Minibinder design against a bacterial D-Ala-D-Ala dipeptidase

The target is a bacterial D-Ala-D-Ala dipeptidase, an enzyme that cleaves a dipeptide used in building the cell wall. The binding site spans helices, strands and several loops, and mixes aromatic, aliphatic and charged side chains. All structures and binding effects described here are computed predictions, and experiments might show something different.

Target sequence: MSWDRSKGRPEPIRALNRVHEVDNGEPLVALSEVSPSVKILRTSVIPYLRQTVAEMLEQAAHNLPDGLFLGVVDAWRPFDRQVKIYEMMWRFLHEARPDVSYATARRMVCRFVAPVDQKAPPGHCTGAAVDVHLVDAEGKTVDVTSPLERLQGAPTFAYGLTDEARANRMLMVEAMLEAGFSNCRDEWWHYSYGDAGWAVRSGLDACLYGKIDLLPESLYEEQVKEWEESARRRPNPFLSPSSSPAQAKS

Starting binder sequence: MKTYKEIEKIMKKHVKKAKKEGKLEELKEEYGVSEYSKTPEEAVKNLTILMSLSQKIYRYKFGDLE

The two are predicted to dock like this:
Amino acid sequence: MSWDRSKGRPEPIRALNRVHEVDNGEPLVALSEVSPSVKILRTSVIPYLRQTVAEMLEQAAHNLPDGLFLGVVDAWRPFDRQVKIYEMMWRFLHEARPDVSYATARRMVCRFVAPVDQKAPPGHCTGAAVDVHLVDAEGKTVDVTSPLERLQGAPTFAYGLTDEARANRMLMVEAMLEAGFSNCRDEWWHYSYGDAGWAVRSGLDACLYGKIDLLPESLYEEQVKEWEESARRRPNPFLSPSSSPAQAKS
Amino acid sequence: MKTYKEIEKIMKKHVKKAKKEGKLEELKEEYGVSEYSKTPEEAVKNLTILMSLSQKIYRYKFGDLE
């Protein structure tokens, strides 16, 4: 069923939890070795994916027109980092809207951060999910969100994109899907193959990849240090006073 | 980064346009708010929360690339 690539597919928490967790044992591999055509856009990215997924990412890079490249903004994520991200997002929503029911709040947060307290493993923690951006040869981002970047830009189908931004976004979506990835409704940048999200989006009962934490830390110590230093220097954006609904001013 | 009230104003405009065009249920489904947004007012509220989160998450994830 390929009815609407421009929209992607949802992955409800309940459906994710019904997927049989299977891990075929495929290793995490370095993108510099397997996906040399992609650009790593942040120094905090741990540039590892399951071998097949890395190979598919290289193919996706070659599916783009000349002059356009894939940039990676996230890949395999250690579980403790997933926990930190989830807890940060949860605190923002609860602070902003303590009146929203637990179930609704959880659904809103889980659209952007896979929960850490459920049966299904978070997709990035399996090495099967990758967050990408479209970039030019200099690594500069190509517009895929105007004018909605700050407001409605995250869903794969977002109302009000300029024709140019939508066309650019669709180039990336088609390149990734042609390589075998699945895309999701809620995040234009997020693609996976073989995790629980992919299984749900593909109508399958089992995944190919479970959670993996066997990569020796010595292979990514610098990326962890970069992430921690960045987090320490920045205020938590979810706690910014200027973003508080009760304190909102012009 | 837009304030919550600025985002709310924009969401009111989008919901009004979608309702006028007969696309309000499609809008709610695409943004995944249908099950808890029965009225246009609830849709505005829930889309505003969602867009506020989306803006912050986008800035968290991509803000240093520009």
């Amino acid at each position: 069923m390929s009815w609407d690539r421009s929209k992607g597919r949802p992955e409800p928490i309940r459906a994710l939890n019904r997927v049989h967790e299977v891990d075929n044992g495929e290793p995490l591999v370095a993108l510099s070795e397997v996906s040399p055509s992609v650009k790593i856009l942040r120094t905090s990215v741990i540039p590892y994916l399951r071998q097949t997924v890395a190979e598919m990412l290289e193919q996706a890079a070659h599916n783009l027109p000349d002059g356009l490249f894939l940039g990676v903004v996230d890949a395999w994520r250690p579980f403790d980092r997933q926990v930190k991200i989830y807890e940060m997002m949860w605190r923002f929503l609860h602070e902003a809207r303590p009146d929203v029911s637990y179930a609704t709040a959880r659904r809103m947060v889980c659209r952007f951060v896979a929960p850490v307290d459920q049966k299904a493993p978070p997709g990035h923690c399996t090495g099967a999910a990758v967050d990408v951006h479209l970039v030019d040869a200099e690594g500069k981002t190509v517009d895929v969100t105007s004018p909605l970047e700050r407001l409605q830009g995250a869903p794969t189908f977002a109302y009000g994109l300029t024709d140019e931004a939508r066309a650019n976004r669709m180039l990336m979506v088609e390149a990734m899907l042609e390589a075998g990835f699945s895309n999701c409704r809620d995040e234009w940048w997020h693609y996976s193959y073989g995790d629980a999200g992919w299984a749900v989006r593909s109508g399958l009962d089992a995944c190919l990849y479970g959670k993996i934490d066997l990569l020796p830390e010595s292979l990514y110590e610098e990326q962890v240090k970069e992430w921690e230093e960045s987090a320490r220097r920045r205020p938590n954006p979810f706690l910014s006073p200027s973003s508080s609904p009760a304190q909102a001013k012009s | 980064m837009k304030t919550y009230k600025e985002i709310e104003k924009i969401m009111k405009k989008h919901v009004k346009k979608a309702k006028k065009e007969g696309k309000l249920e499609e809008l709610k489904e695409e943004y995944g708010v249908s099950e808890y947004s029965k009225t246009p007012e609830e849709a505005v509220k829930n889309l505003t929360i969602l867009m506020s989160l989306s803006q912050k998450i986008y800035r968290y994830k991509f803000g240093d690339l520009e």

The binder is a 66-residue miniprotein with three helices. Its third helix runs past the target's Phe112 toward Trp188 and Trp189, its second lies near the target's Pro155 and Tyr159, and its first reaches the target's Leu151. Each variant is built on and compared with the current lead, which is at first the starting design.

1. Y58R scores about level with the current lead. In the third helix, the binder's Tyr58 packs against the target's Trp188, whereas arginine lies against the target's Thr145 and hydrogen bonds to it. The pose shifts: the binder's Met11, Leu53 and Lys61 gain packing on the target's Leu151, Met108 and Asp131, respectively, and its Gln55 leaves the target's Arg150. The new contacts may roughly offset the lost aromatic packing. The mutation is not kept.

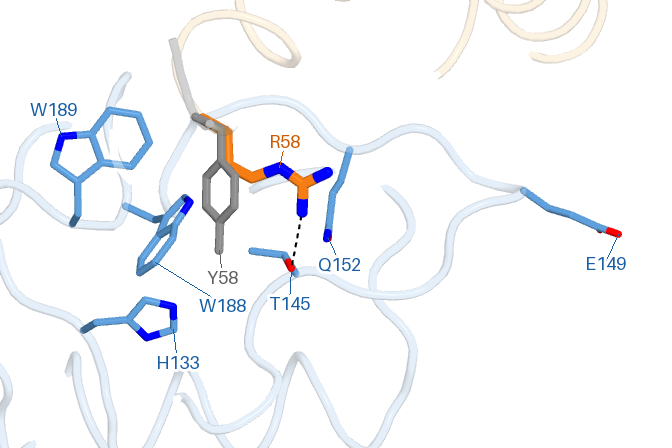
Y58R near the target's Thr145, Trp188 and Trp189, with the old side chain in gray, the new one in orange and target residues in blue. Dashes in these pictures mark polar contacts in a single prediction; the description keeps to bonds found in a majority of the models.

2. M51G leaves predicted binding essentially unchanged. The binder's Met51, also in the third helix, rests on the target's Leu151, which glycine only grazes. Elsewhere, the binder's Tyr36 gains contact with the target's Arg107. Losing a whole side chain at no clear cost suggests that this methionine contributes little. The lead stays the same.

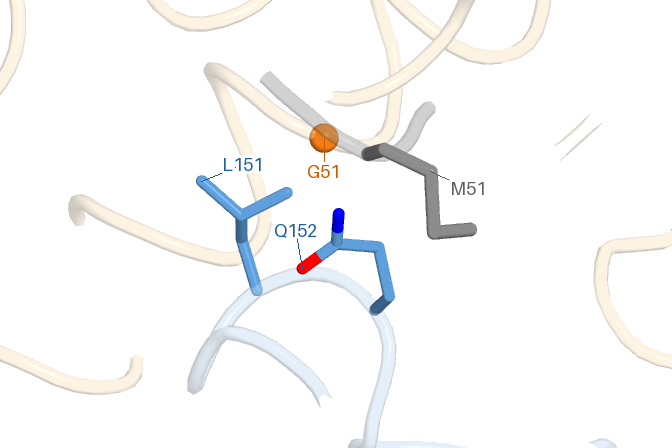
M51G beside the target's Leu151 and Gln152.

3. S54P is predicted to bind more weakly than the current lead. The binder's Ser54 sits within the third helix, against the target's Phe112, and the proline variant has no reliable bound pose. Proline lacks the backbone NH needed for helical hydrogen bonding, so it may distort the helix that supplies much of the interface. Serine stays.

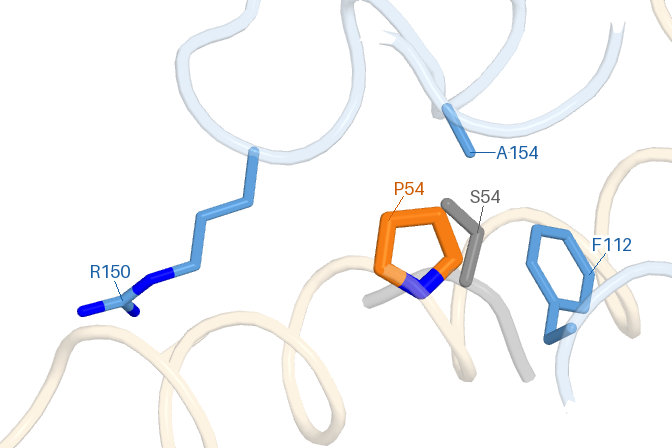
S54P with the target's Phe112, Arg150 and Ala154.

4. M51L is expected to bind about as well as the current lead. Leucine packs against the target's Leu151 as methionine does. The binder's Tyr58 gains contact with the target's Thr145, while its Arg59 comes near the like-charged target Arg150. Since glycine and leucine give similar outcomes, side-chain size appears to matter little at binder position 51. The mutation is not carried forward.

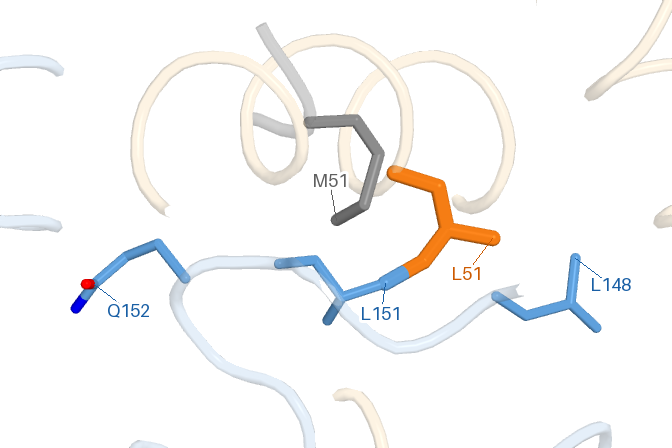
M51L next to the target's Leu148, Leu151 and Gln152.

5. L53N is predicted to impair binding. The binder's Leu53, in the third helix, lies against the ring of the target's Phe112. With asparagine, the complex cannot be placed with confidence. A polar amide is costly to bury against a nonpolar surface, which suggests that this position needs a hydrophobic side chain. Leucine is retained.

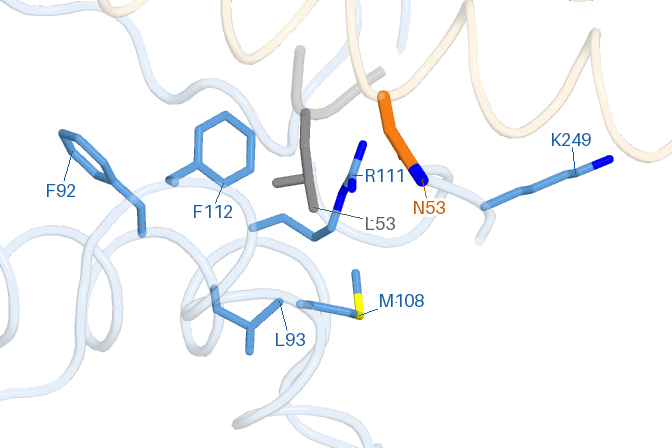
L53N among the target's Phe92, Leu93, Met108 and Phe112.

6. E29K scores below the current lead. The binder's Glu29, in the second helix, makes only marginal contact with the target's Arg185, and the lysine variant yields no dependable pose. Reversing the charge near an arginine could turn attraction into repulsion, although so slight a contact does not settle the cause. The mutation is dropped.

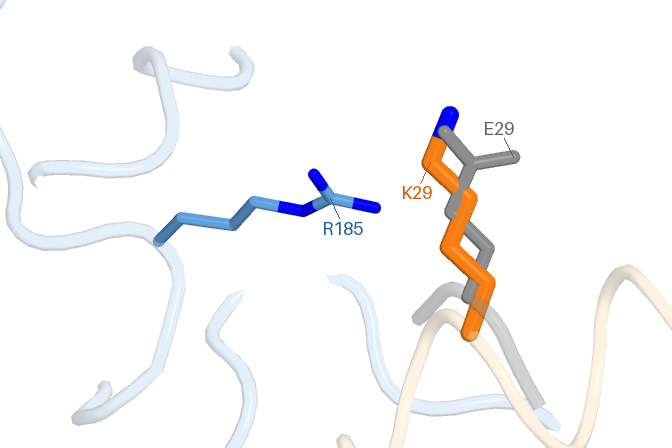
E29K and the target's Arg185.

7. E35Q is expected to be a weaker binder than the current lead. The binder's Glu35, in the loop between the second and third helices, forms a salt bridge with the target's Arg107. Glutamine has nearly the same shape but no charge, and the variant's pose is uncertain. The negative charge therefore seems to be what matters, and glutamate stays.

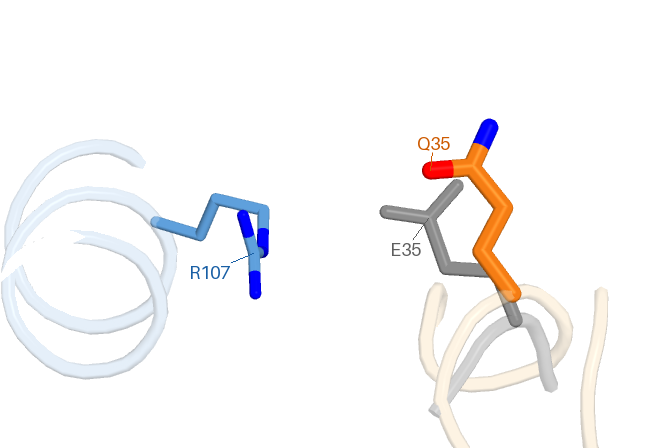
E35Q and the target's Arg107.

8. E66Y is predicted to bind more weakly. Glu66 is the binder's last residue and has no consistent contact with the target, yet with tyrosine there the variant has no reliable pose. The contacts do not explain this result. The lead is unchanged.

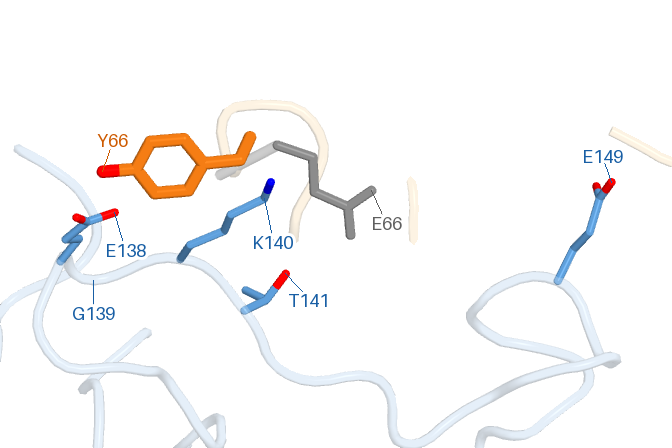
E66Y near the target's Glu138, Lys140, Thr141 and Glu149.

9. Y31F+E35Q+S54I scores below the current lead. In the lead, the binder's Tyr31 in the second helix packs on the target's Pro155 and Tyr159, hydrogen bonds to the Tyr159 backbone, and uses its own backbone to bond with the target's Arg111. The variant removes that tyrosine's hydroxyl, neutralizes the salt-bridge partner of the target's Arg107 and puts a branched side chain beside the target's Phe112. No trustworthy pose results. E35Q is already unfavorable alone, so the other two mutations cannot be judged here. None is kept.

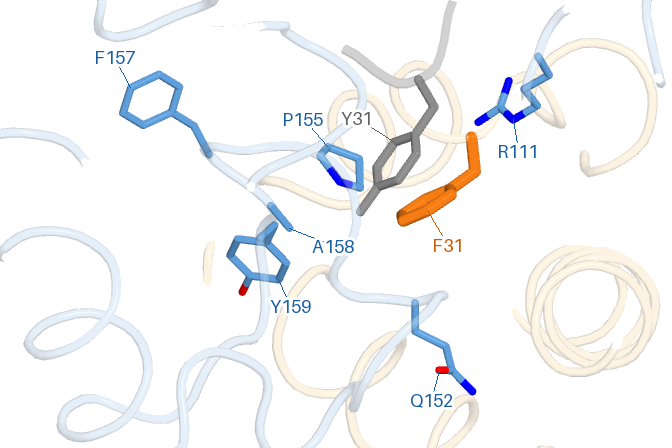
Y31F, one of this variant's mutations, with the target's Arg111, Pro155, Phe157 and Tyr159.

10. E35D+K61R+F62Y is predicted to impair binding. Late in the third helix, the binder's Lys61 pairs with the target's Asp131, packs on Trp189, lies near the like-charged Arg77 and makes a backbone hydrogen bond to Arg42. The binder's Phe62 nestles among the target's Val73, His133, Trp188 and Trp189. The variant gives no credible pose, although each mutation is conservative. Aspartate may fall short of the target's Arg107, arginine may be too bulky, or the tyrosine hydroxyl may not fit; these possibilities cannot be separated. The lead keeps all three original residues.

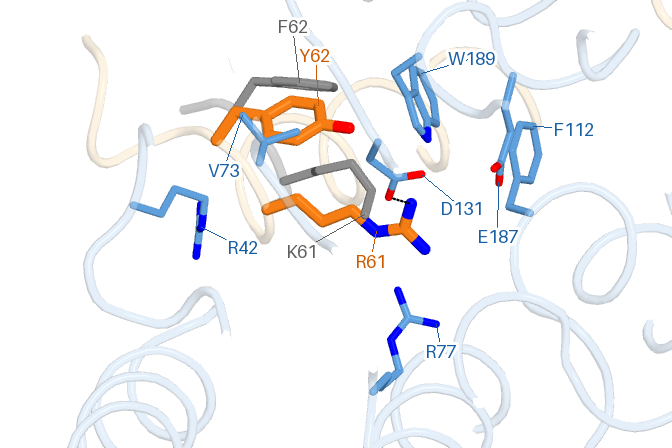
K61R and F62Y with the target's Arg42, Val73, Arg77, Asp131 and Trp189.

11. E35A is expected to be a weaker binder. Alanine cannot replace the salt bridge from the binder's Glu35 to the target's Arg107, and the pose is again unresolved. Both uncharged replacements tried alone score below glutamate, which supports a role for its carboxylate. The mutation is set aside.

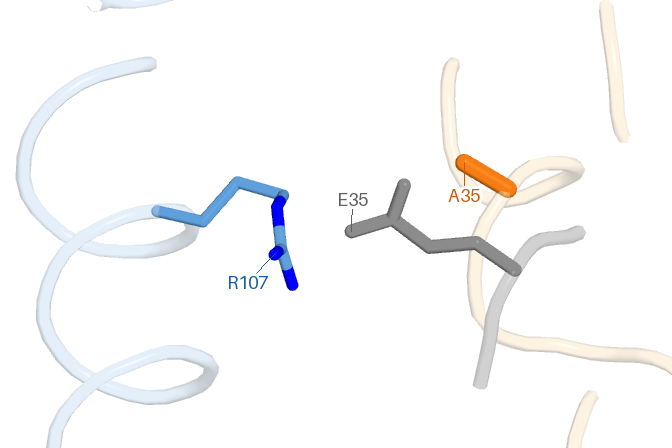
E35A and the target's Arg107.

12. L50I makes no clear difference to predicted binding. The binder's Leu50, in the third helix, packs against the target's Phe112, while isoleucine contacts the neighboring Arg111 instead. The two side chains match in size and hydrophobicity, and one contact appears to stand in for the other. The lead keeps leucine.

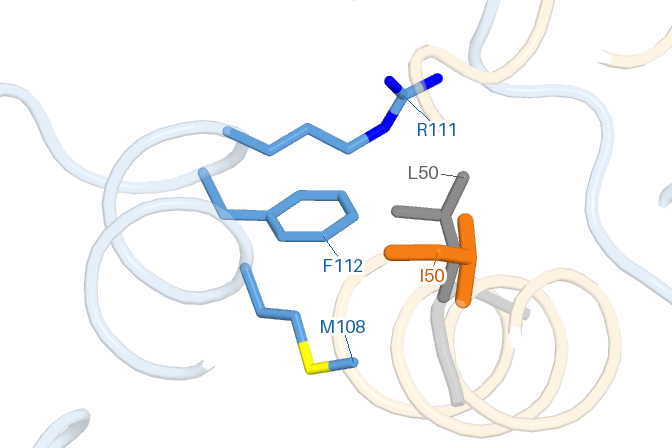
L50I beside the target's Met108, Arg111 and Phe112.

13. E30Q is predicted to bind much more tightly than the current lead. Residue 30, in the binder's second helix, packs against the target's Phe157 both before and after the mutation. Elsewhere, the binder's Tyr36, Leu53 and Ser54 gain contacts with the target's Arg107, Met108 and Ala154, respectively, and its Gln55 loses contact with the target's Arg150. A neutral amide is easier to bury against an aromatic ring than a carboxylate, which may let the binder seat better, though the local contact alone does not account for so large a gain. This variant becomes the current lead.

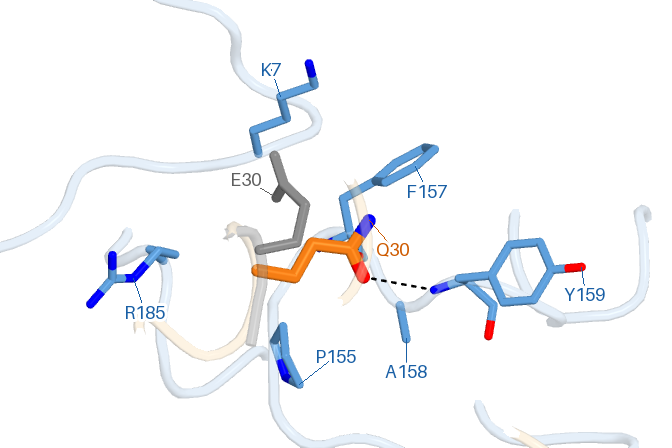
E30Q with the target's Pro155, Phe157, Tyr159 and Arg185.

14. N46S scores below the new lead. Early in the third helix, the binder's Asn46 packs against the target's Met108, while serine makes no lasting contact with the target. The binder's Tyr31 regains a hydrogen bond to the backbone of the target's Tyr159, but this evidently does not compensate. Serine is probably too short to reach the methionine, and asparagine stays.

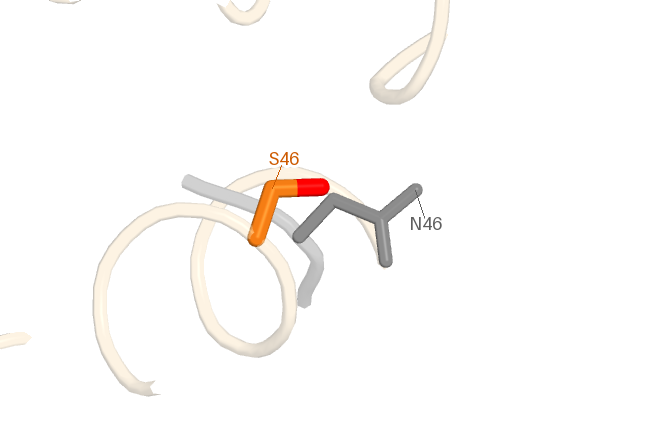
N46S, with the old binder laid onto the new pose and no target residue near enough to be drawn.

15. I7L+Y31F+Q55Y is predicted to improve binding over the current lead. In the binder's first helix, Ile7 contacts the target's Leu151, whereas Leu7 packs on the target's Phe92. The binder's Phe31 keeps the tyrosine's packing on the target's Pro155 and adds a backbone hydrogen bond to Arg111. The binder's Gln55 packs on the target's Gln152 and hydrogen bonds to the Leu151 backbone; Tyr55 instead lies against Arg150 and Leu151. The binder's Met11 and His14 also reach the target's Leu151, and its Glu35 gains a backbone hydrogen bond to the target's Arg107. Packing is lost from the binder's Leu50, Ser54 and Tyr60 to the target's Phe112, Ala154 and Met89, respectively. Better nonpolar coverage of the target's Leu151 and Phe92 may explain the gain, but no single mutation can be credited. All three are carried forward.

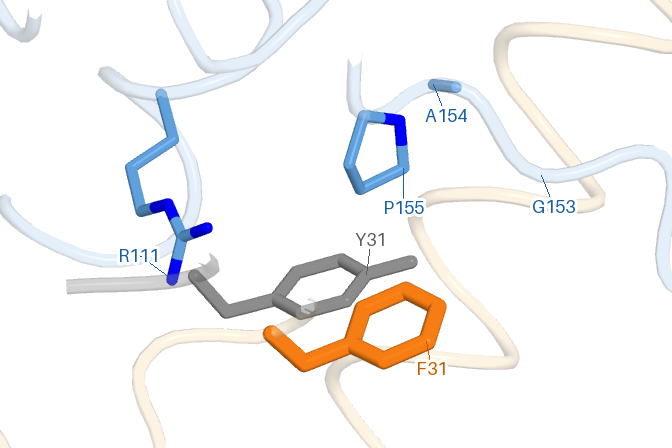
Y31F, one of this variant's mutations, with the target's Arg111, Gly153, Ala154 and Pro155.

The best design overall is I7L+E30Q+Y31F+Q55Y. It is predicted to bind much more tightly than the starting design, and its interface is modelled with confidence.

Final binder sequence: MKTYKELEKIMKKHVKKAKKEGKLEELKEQFGVSEYSKTPEEAVKNLTILMSLSYKIYRYKFGDLE

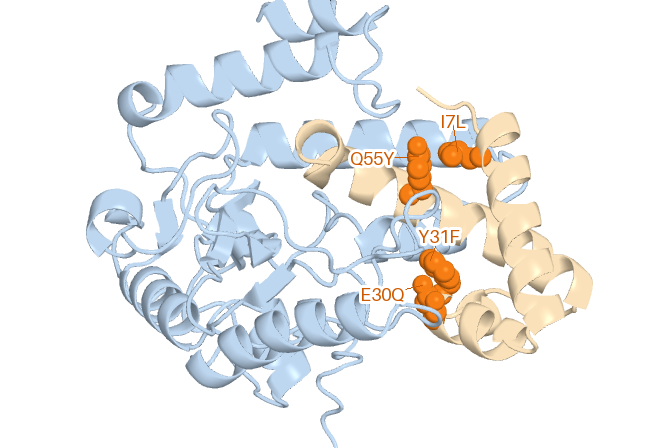
The final complex, with the target in pale blue, the binder in pale orange and the side chains that differ from the start as orange spheres.

The predictions favor an unbroken third helix that lays nonpolar side chains along the target's hydrophobic surface. The binder's Leu53 covers the target's Met89, Phe92, Met108 and Phe112, with Ile57 alongside and Asn46 reaching Met108. Further along, the binder's Tyr58 and Phe62 pack on the target's Trp188 and Trp189, and its Lys61 pairs with the target's Asp74 and Asp131, though positions 61 and 62 are never tested singly. Binder positions 50, 51 and 58 tolerate the replacements tried.

Outside that helix, the clearest preference is for neutral glutamine over glutamate at binder position 30, against the target's Pro155 and Phe157. Position 35 favors glutamate, which forms a salt bridge with the target's Arg107 at the start and with Arg185 in the final model. The binder's Leu7, Phe31 and Tyr55 are favored as a set, facing the target's Phe92, Pro155 and Leu151. In the binder, the predictions argue against proline at 54, a polar amide at 53, a shorter side chain at 46, loss of charge at 35, lysine at 29 and, for reasons that remain unclear, tyrosine at 66.